Substitutions in a minibinder against a PUA domain-containing protein

The target is a PUA domain-containing protein from Pseudomonadota.

Target sequence: MTDSLILDVDEGKALAPGHSLLSIGVTAVEGDFERGEAVACRTADGREIARGLVNYSSPEARRIARKPSGEIEAILGNIDEPELIHRDNMVLR

Starting binder sequence: SEEDEEYEIFKQMLLYIILFLGGKSGVSKEIKKEAKELFKEVKKERKASEKHIEKLKELLAKQ

Modelled complex:
């Protein structure tokens, strides 16, 4: 799977059952995807630690990466969800 | 409860199909699309009914 979100160290450590992936924890976005598509979540060394259904497209995710969820509406002009991937739509590896 | 456990297991199975089912053929892509639609329905209703279970069985038989 080439469509990916690259996580910072703290987010990679914190990702656990019941925890949603927030935009502030994402350092980079790889691939091309639409809202609702499957993406991998990887640490910086390339290890895949989760997969999930993403709430934003790859261009949107690139704009909000490293930003707190409270800034999403200002950056994108709209907000559907505060998380990049909701905990209910994610499987940990 | 038993209904809550069945719902969680059913959700996890659908999510697994959506996220991990291999192949990019037209058949695999259609199976994932149907699984996503079923996943949305089940989450909206917050239960896995008999018709949802039968639909999942149909999806699994296609792979």
């Amino acid at each position: 799977m080439t469509d990916s979100l690259i996580l910072d160290v703290d987010e990679g450590k914190a990702l656990a059952p019941g925890h949603s992936l927030l935009s502030i924890g994402v350092t980079a976005v790889e691939g091309d995807f639409e809202r609702g598509e499957a993406v991998a979540c990887r640490t910086a060394d390339g290890r895949e630690i989760a997969r999930g259904l993403v709430n934003y497209s790859s261009p949107e995710a690139r704009r909000i990466a490293r930003k707190p969820s409270g800034e999403i509406e200002a950056i994108l002009g709209n907000i559907d969800e505060p998380e990049l991937i909701h905990r209910d739509n994610m499987v940990l590896r | 409860s038993e209904e809550d456990e069945e719902y969680e297991i059913f959700k996890q199975m659908l999510l697994y199909i959506i996220l991990f089912l291999g192949g990019k053929s037209g058949v695999s892509k259609e199976i994932k699309k149907e699984a996503k639609e079923l996943f949305k329905e089940v989450k909206k209703e917050r239960k896995a009914s008999e018709k949802h279970i039968e639909k999942l069985k149909e999806l699994l038989a296609k792979q």

All structures and binding outcomes here are computed predictions, not measurements.

The first variant changes Q to R at position 12 and L to I at position 15, in the binder's first helix. Q12 has no stable contact, while L15 rests against target L53, N89, M90 and V91. The variant scores far below the starting design, which remains the baseline. No reliable binding pose emerges, so contacts cannot show whether one substitution or the combination is responsible.

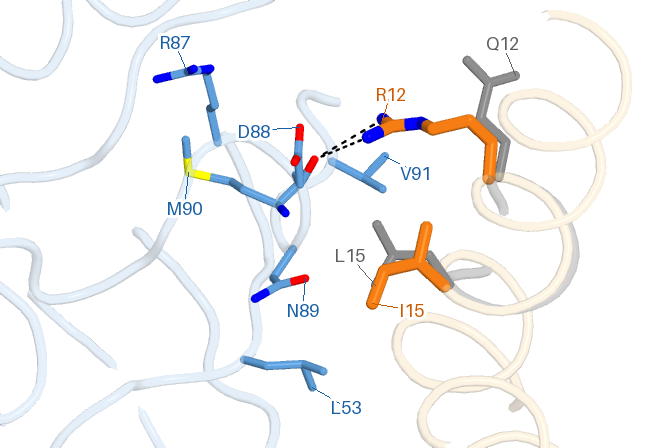
Q to R at position 12 and L to I at position 15 near target L53, N89, M90 and V91, with old side chains gray, new ones orange and target residues blue. Here and below, any dashes link polar atoms that lie close in one sampled model; only those that persist from model to model count as bonds in the text.

Q to R at position 12 is next paired with F to H at position 39, a second-helix site that touches target L53. The modelled interaction gets weaker, and the binder's placement is uncertain. Histidine is more polar than phenylalanine and may cover the target's leucine less well.

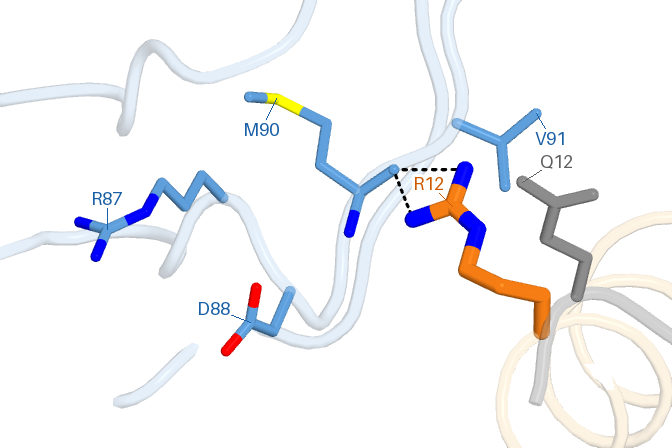
Q to R at position 12, with target R87, D88, M90 and V91.

Another variant combines L to M at position 19 with F to T at position 20. L19 lies against target A38, R51, G52, L53 and V91 and makes a backbone hydrogen bond to R51, while F20 meets target R51, V91 and R93. The pair is predicted to diminish binding sharply and gives no dependable pose. Flexible methionine may fill the leucine's site less snugly, though the threonine could also contribute.

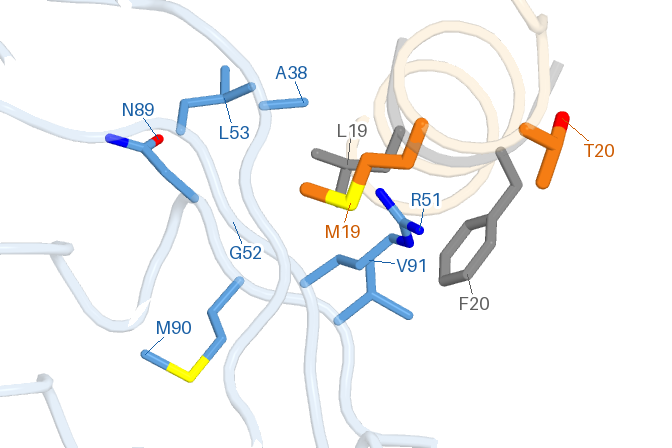
L to M at position 19 and F to T at position 20, with target A38, R51, L53 and V91.

I to V at position 18 and F to H at position 39 alter two residues that contact target L53 from different helices. This variant ranks much worse than the baseline and cannot be placed with confidence. Shortening one side chain while making the other polar may leave too little nonpolar surface around that leucine.

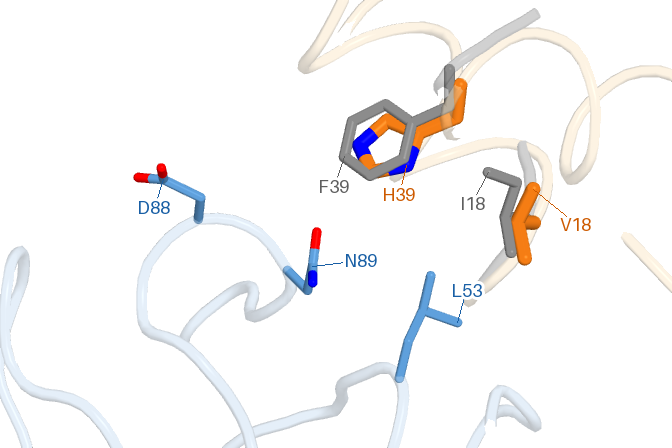
I to V at position 18 and F to H at position 39, with target L53, D88 and N89.

L to F at position 19 comes with F to Q at position 39. Both original residues touch target L53, and L19 also covers the neighbouring strand residues. The combination is predicted to be very damaging, and the pose is unresolved. A rigid ring may fit the leucine's site poorly, and glutamine gives up an aromatic surface.

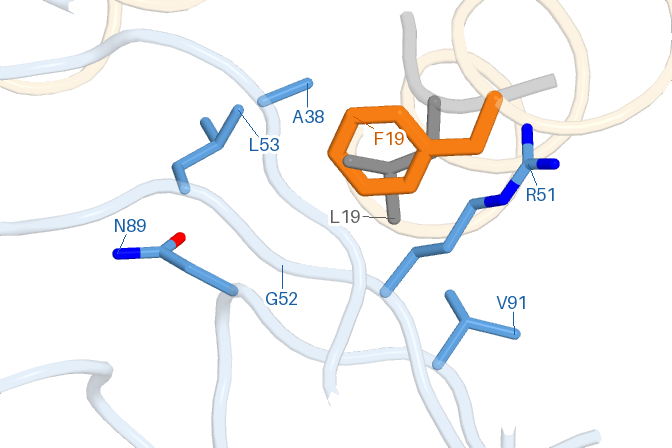
L to F at position 19, with target A38, R51, G52, L53 and V91.

The next substitutions are F to H at position 20 and K to N at position 43. F20 leans on target R51, V91 and R93, and K43 hydrogen bonds to target N89. The variant scores below the baseline. Shorter asparagine may fail to reach the lysine's partner, but without a trustworthy pose this is conjecture.

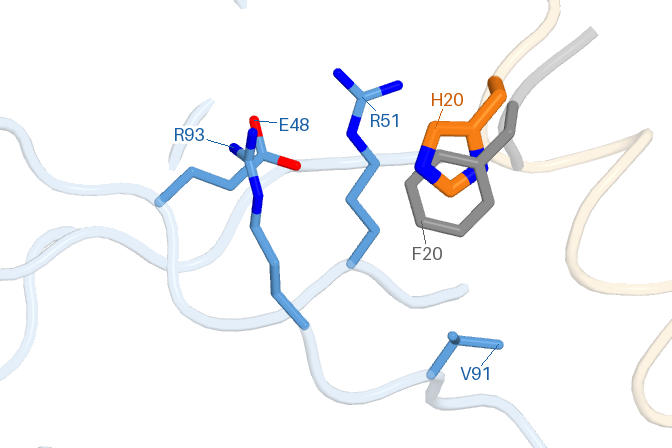
F to H at position 20, with target E48, R51, V91 and R93.

K to G at position 11 accompanies L to E at position 19. K11 only grazes target D88, whereas L19 sits among target A38, R51, G52, L53 and V91. The modelled interaction gets much weaker, with no well-defined pose. Burying a carboxylate on a largely nonpolar patch is probably costly, and glycine may loosen the helix.

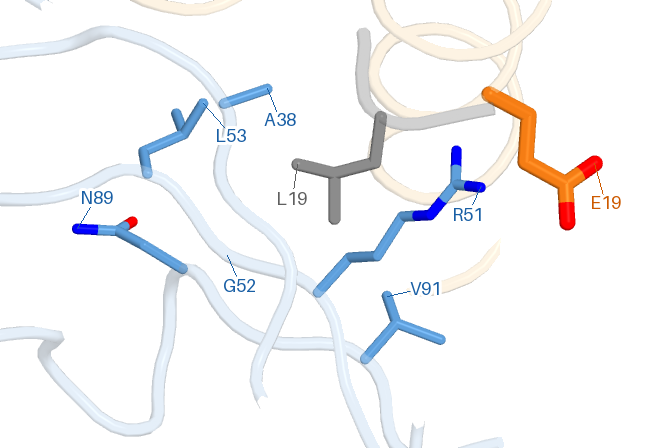
L to E at position 19, laid onto the earlier design's pose, with target A38, R51, L53 and V91.

Q to R at position 12 returns, now with G to A at position 22. Neither original residue has a consistent target contact. The pair is predicted to boost binding and becomes the baseline. R12 still has no lasting partner, and A22 just brushes target M1 and A38. Binder Y16 gains contact with target V91, while L19 loses its packing against target A38 and L53, and F20 its packing against target R51. Alanine may steady the helix better than glycine, but the contacts do not clearly explain the gain or assign it to either substitution.

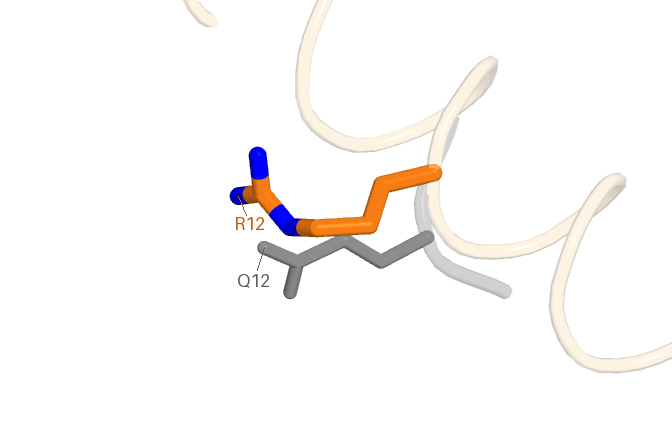
Q to R at position 12, with no target residue close enough to be drawn.

On this baseline, L to F at position 19 is combined with G to R at position 23. L19 now contacts target R51, G52 and V91 and keeps its backbone hydrogen bond, while G23 lightly touches target M1 and R51. The variant ranks far worse. F19 spreads over target A38, R51, G52, L53 and V91 but lacks the hydrogen bond, and R23 puts a positive charge beside target R51. The lost bond and the repulsion probably outweigh a new salt bridge from binder K11 to target D88.

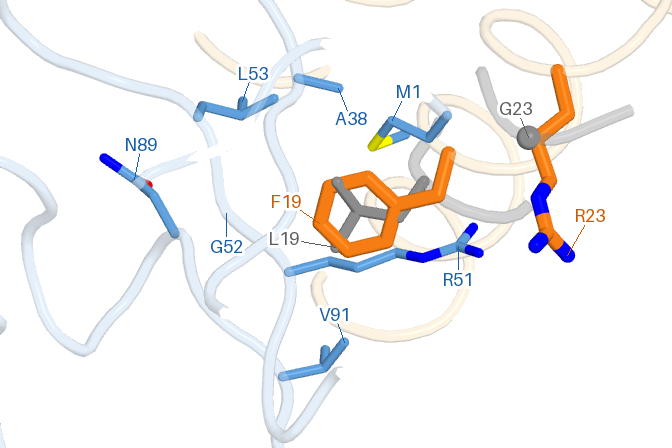
L to F at position 19 and G to R at position 23, with target M1, A38, R51 and V91.

Y to K at position 16 and A to R at position 22 replace a tyrosine resting on target V91 and an alanine skimming target M1 and A38. Predicted binding falls steeply, and no reliable pose is found. Lysine may be repelled by the target's R51 and R93, and arginine may be too bulky for the alanine's place.

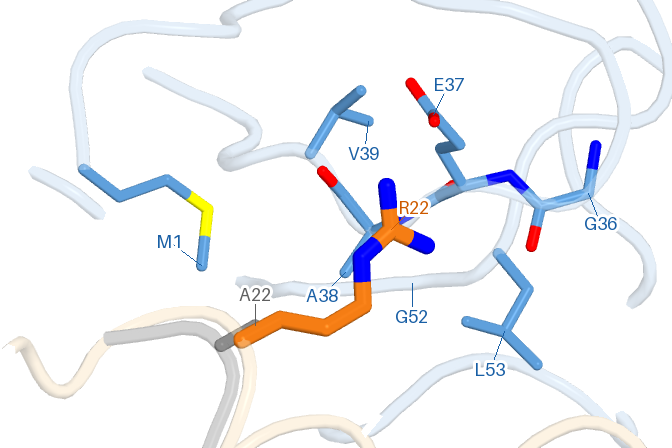
A to R at position 22, laid onto the earlier design's pose, with target M1, E37, A38 and L53.

The next variant carries L to E at position 15 and L to Q at position 19. Between them, these leucines cover target R51, G52, L53, N89, M90 and V91. It scores far below the baseline and has no convincing placement. Polar side chains here would have to shed water with few partners to compensate, which likely explains the loss.

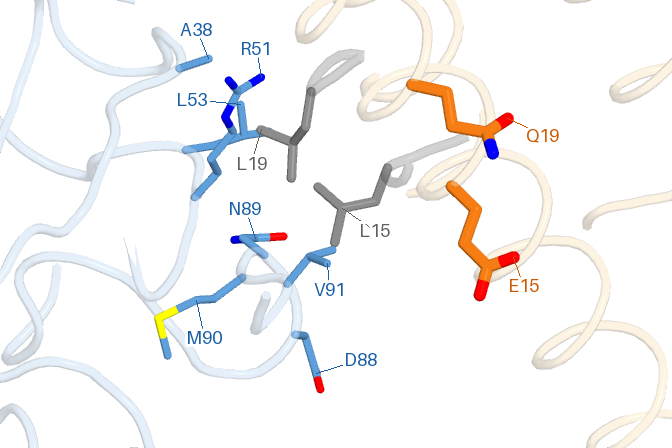
L to E at position 15 and L to Q at position 19, laid onto the earlier design's pose, with target R51, L53, M90 and V91.

Y to D at position 16 is tried with L to Y at position 19. Both old residues touch target V91, and L19 also meets target R51 and G52. The result is predicted to be strongly damaging. The binder shifts, with D16 forming salt bridges to target R51 and R93, and Y19 contacting target A38, V39, A40 and R51 and hydrogen bonding to the backbone of target D3. Binder K11 and R12 gain hydrogen bonds to the target backbone, but position 19 loses its bond to target R51 and L15 leaves target N89. The larger ring seems to displace the helix at a cost that the new polar contacts do not repay.

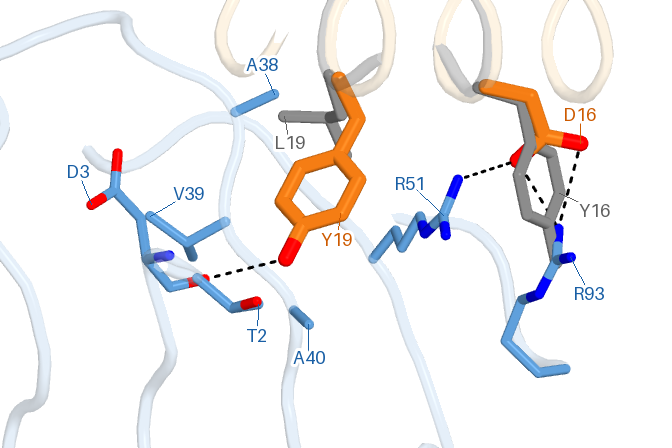
Y to D at position 16 and L to Y at position 19, with the old binder laid onto the new pose near target D3, A38, R51 and R93.

L to I at position 15 is now paired with K to F at position 40. L15 contacts target L53, N89, M90 and V91, while K40, in the second helix, has no regular partner. The modelled interaction gets stronger, and both substitutions join the baseline. I15 keeps those contacts except M90, and F40 settles against target L53. Binder K11 gains a salt bridge to target D88, K36 a hydrogen bond to the backbone of target G36, and F39 a contact with target N89. Since I15 with R12 fares poorly in the first variant, the added nonpolar cover from F40 is a plausible cause, although A22 is also present now.

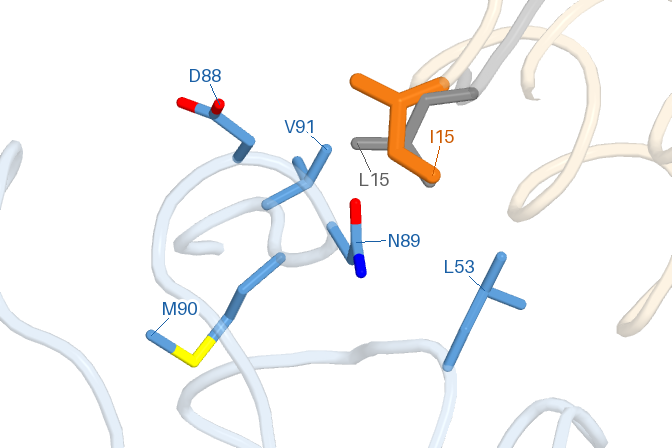
L to I at position 15, with target L53, D88, N89, M90 and V91.

K to F at position 36 and F to H at position 40 both alter residues that touch target L53, and K36 also bonds to the backbone of target G36. The variant ranks much worse, with its pose in doubt. A phenylalanine side chain cannot donate a hydrogen bond and histidine is less hydrophobic than the ring it replaces, so the second helix may lose its hold.

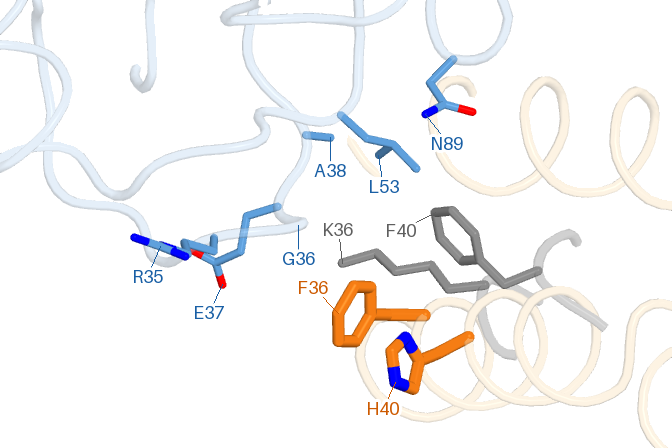
K to F at position 36 and F to H at position 40, with target G36, E37, L53 and N89.

R to Y at position 12 goes with L to I at position 19. In this baseline R12 hydrogen bonds to the backbone of target M90, and L19 contacts target R51, G52 and V91, with its backbone bond to R51. The pair is predicted to diminish binding greatly. Y12 only skims target M90 and V91, and I19 keeps the leucine's packing partners, but both hydrogen bonds disappear. Isoleucine branches closer to the backbone, which may keep the helix from seating closely.

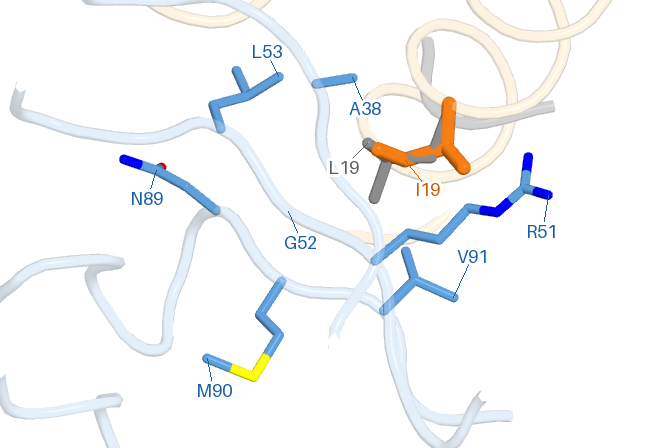
L to I at position 19, with target R51, G52, L53 and V91.

The same two residues, with their bonds to target M90 and R51, are then changed by R to H at position 12 and L to P at position 19. This variant scores far below the baseline and yields no credible pose. Proline lacks the amide hydrogen that a helix needs and probably distorts this one where it meets the target.

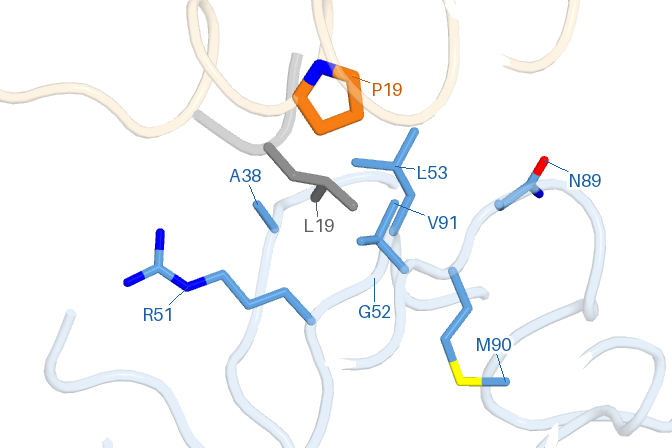
L to P at position 19, laid onto the earlier design's pose, with target R51, G52, L53 and V91.

I to V at position 18 is combined with F to E at position 20. At this stage I18 makes only glancing contact with target L53, and F20 has no persistent partner. The pair is predicted to be advantageous and is carried forward. E20 forms a salt bridge with target R93, and both V18 and L19 sit against target L53. Trading an idle ring for a complementary charge likely helps, and the smaller valine may let the helix settle closer, but the two effects are not separated.

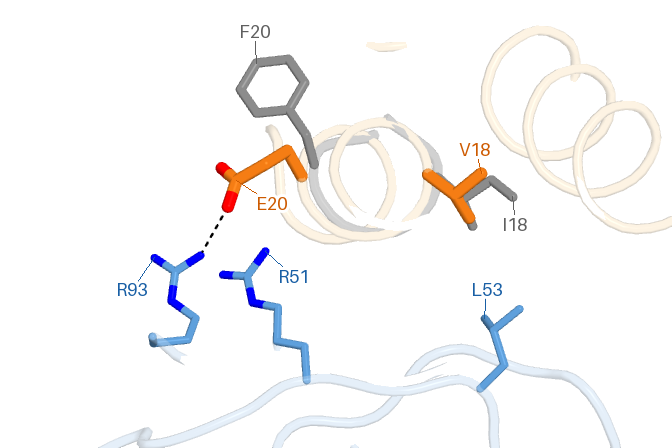
I to V at position 18 and F to E at position 20, with target R51, L53 and R93.

D to E at position 4 and I to V at position 31 affect one residue in each helix, neither in regular contact with the target. The variant ranks about level with the baseline, which is kept. The new residues do not engage the target either, which probably explains why these conservative substitutions matter so little.

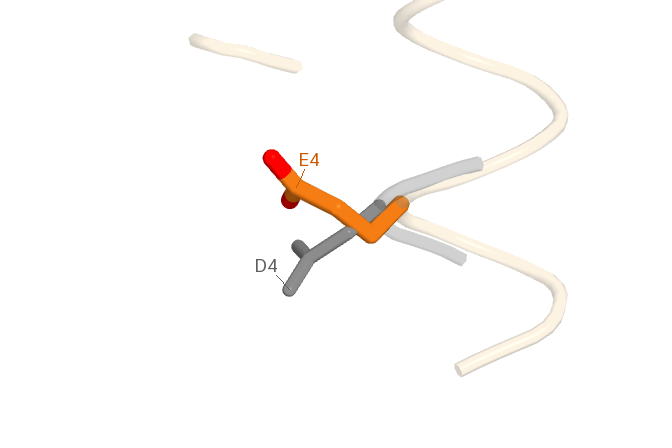
D to E at position 4, with no target residue near enough to show.

E to I at position 5 and I to M at position 9 change first-helix residues that also lack stable target contacts. They are predicted to be tolerated, with no clear gain, and the baseline stays. Neither I5 nor M9 picks up a partner, suggesting that this end of the helix lies outside the interface.

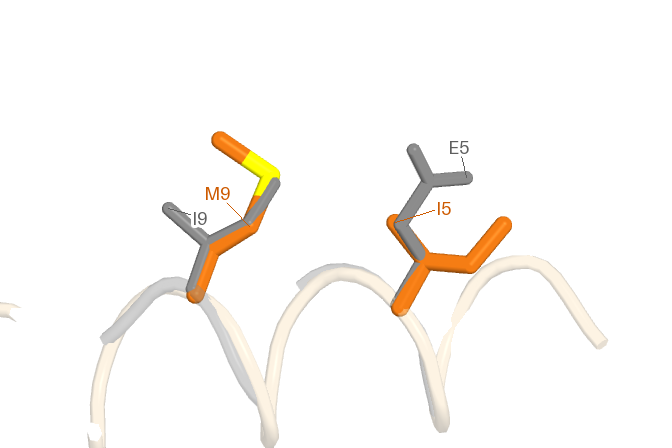
E to I at position 5 and I to M at position 9, with no target residue within drawing range.

The best design overall carries Q to R at position 12, L to I at position 15, I to V at position 18, F to E at position 20, G to A at position 22 and K to F at position 40. It ranks far better than the starting design, and its interface is predicted with confidence.

Final binder sequence: SEEDEEYEIFKRMLIYIVLELAGKSGVSKEIKKEAKELFFEVKKERKASEKHIEKLKELLAKQ

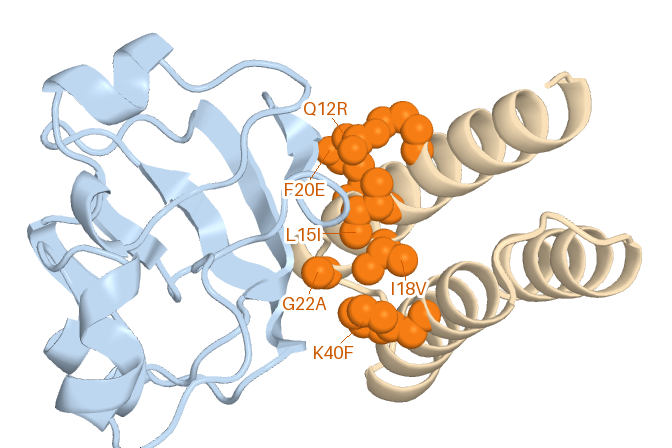
The whole final complex, with the target pale blue, the binder pale orange and the side chains that differ from the start as orange spheres.

The predictions favor a nonpolar centre laid over the target's strand residues G52, L53, M90 and V91. Binder L19 appears to be the anchor, combining close packing with a backbone hydrogen bond to target R51. Every variant that replaces it, whether with M, F, E, Q, Y, I or P, ranks far worse, although each also carries a second substitution. Around it, the preferred binder has aliphatic side chains at positions 15 and 18, tyrosine at 16 against target V91, a small residue at 22, and phenylalanines at 39 and 40 against target L53.

At the rim, the predictions favor matched polar partners: binder K11 with target D88, binder E20 with target R93, and long hydrogen bond donors at binder positions 12, 36 and 43. Of these, R12 reaches the backbone of target R87 and M90, K36 the backbone of target G36, and K43 target N89. The predictions argue against polar residues at binder positions 15, 19, 39 and 40, positive charge near target R51, and glycine or proline in the middle of the first helix. They also favor judging substitutions in context, since R12, I15 and V18 each appear in poorly ranked variants as well as in the best design.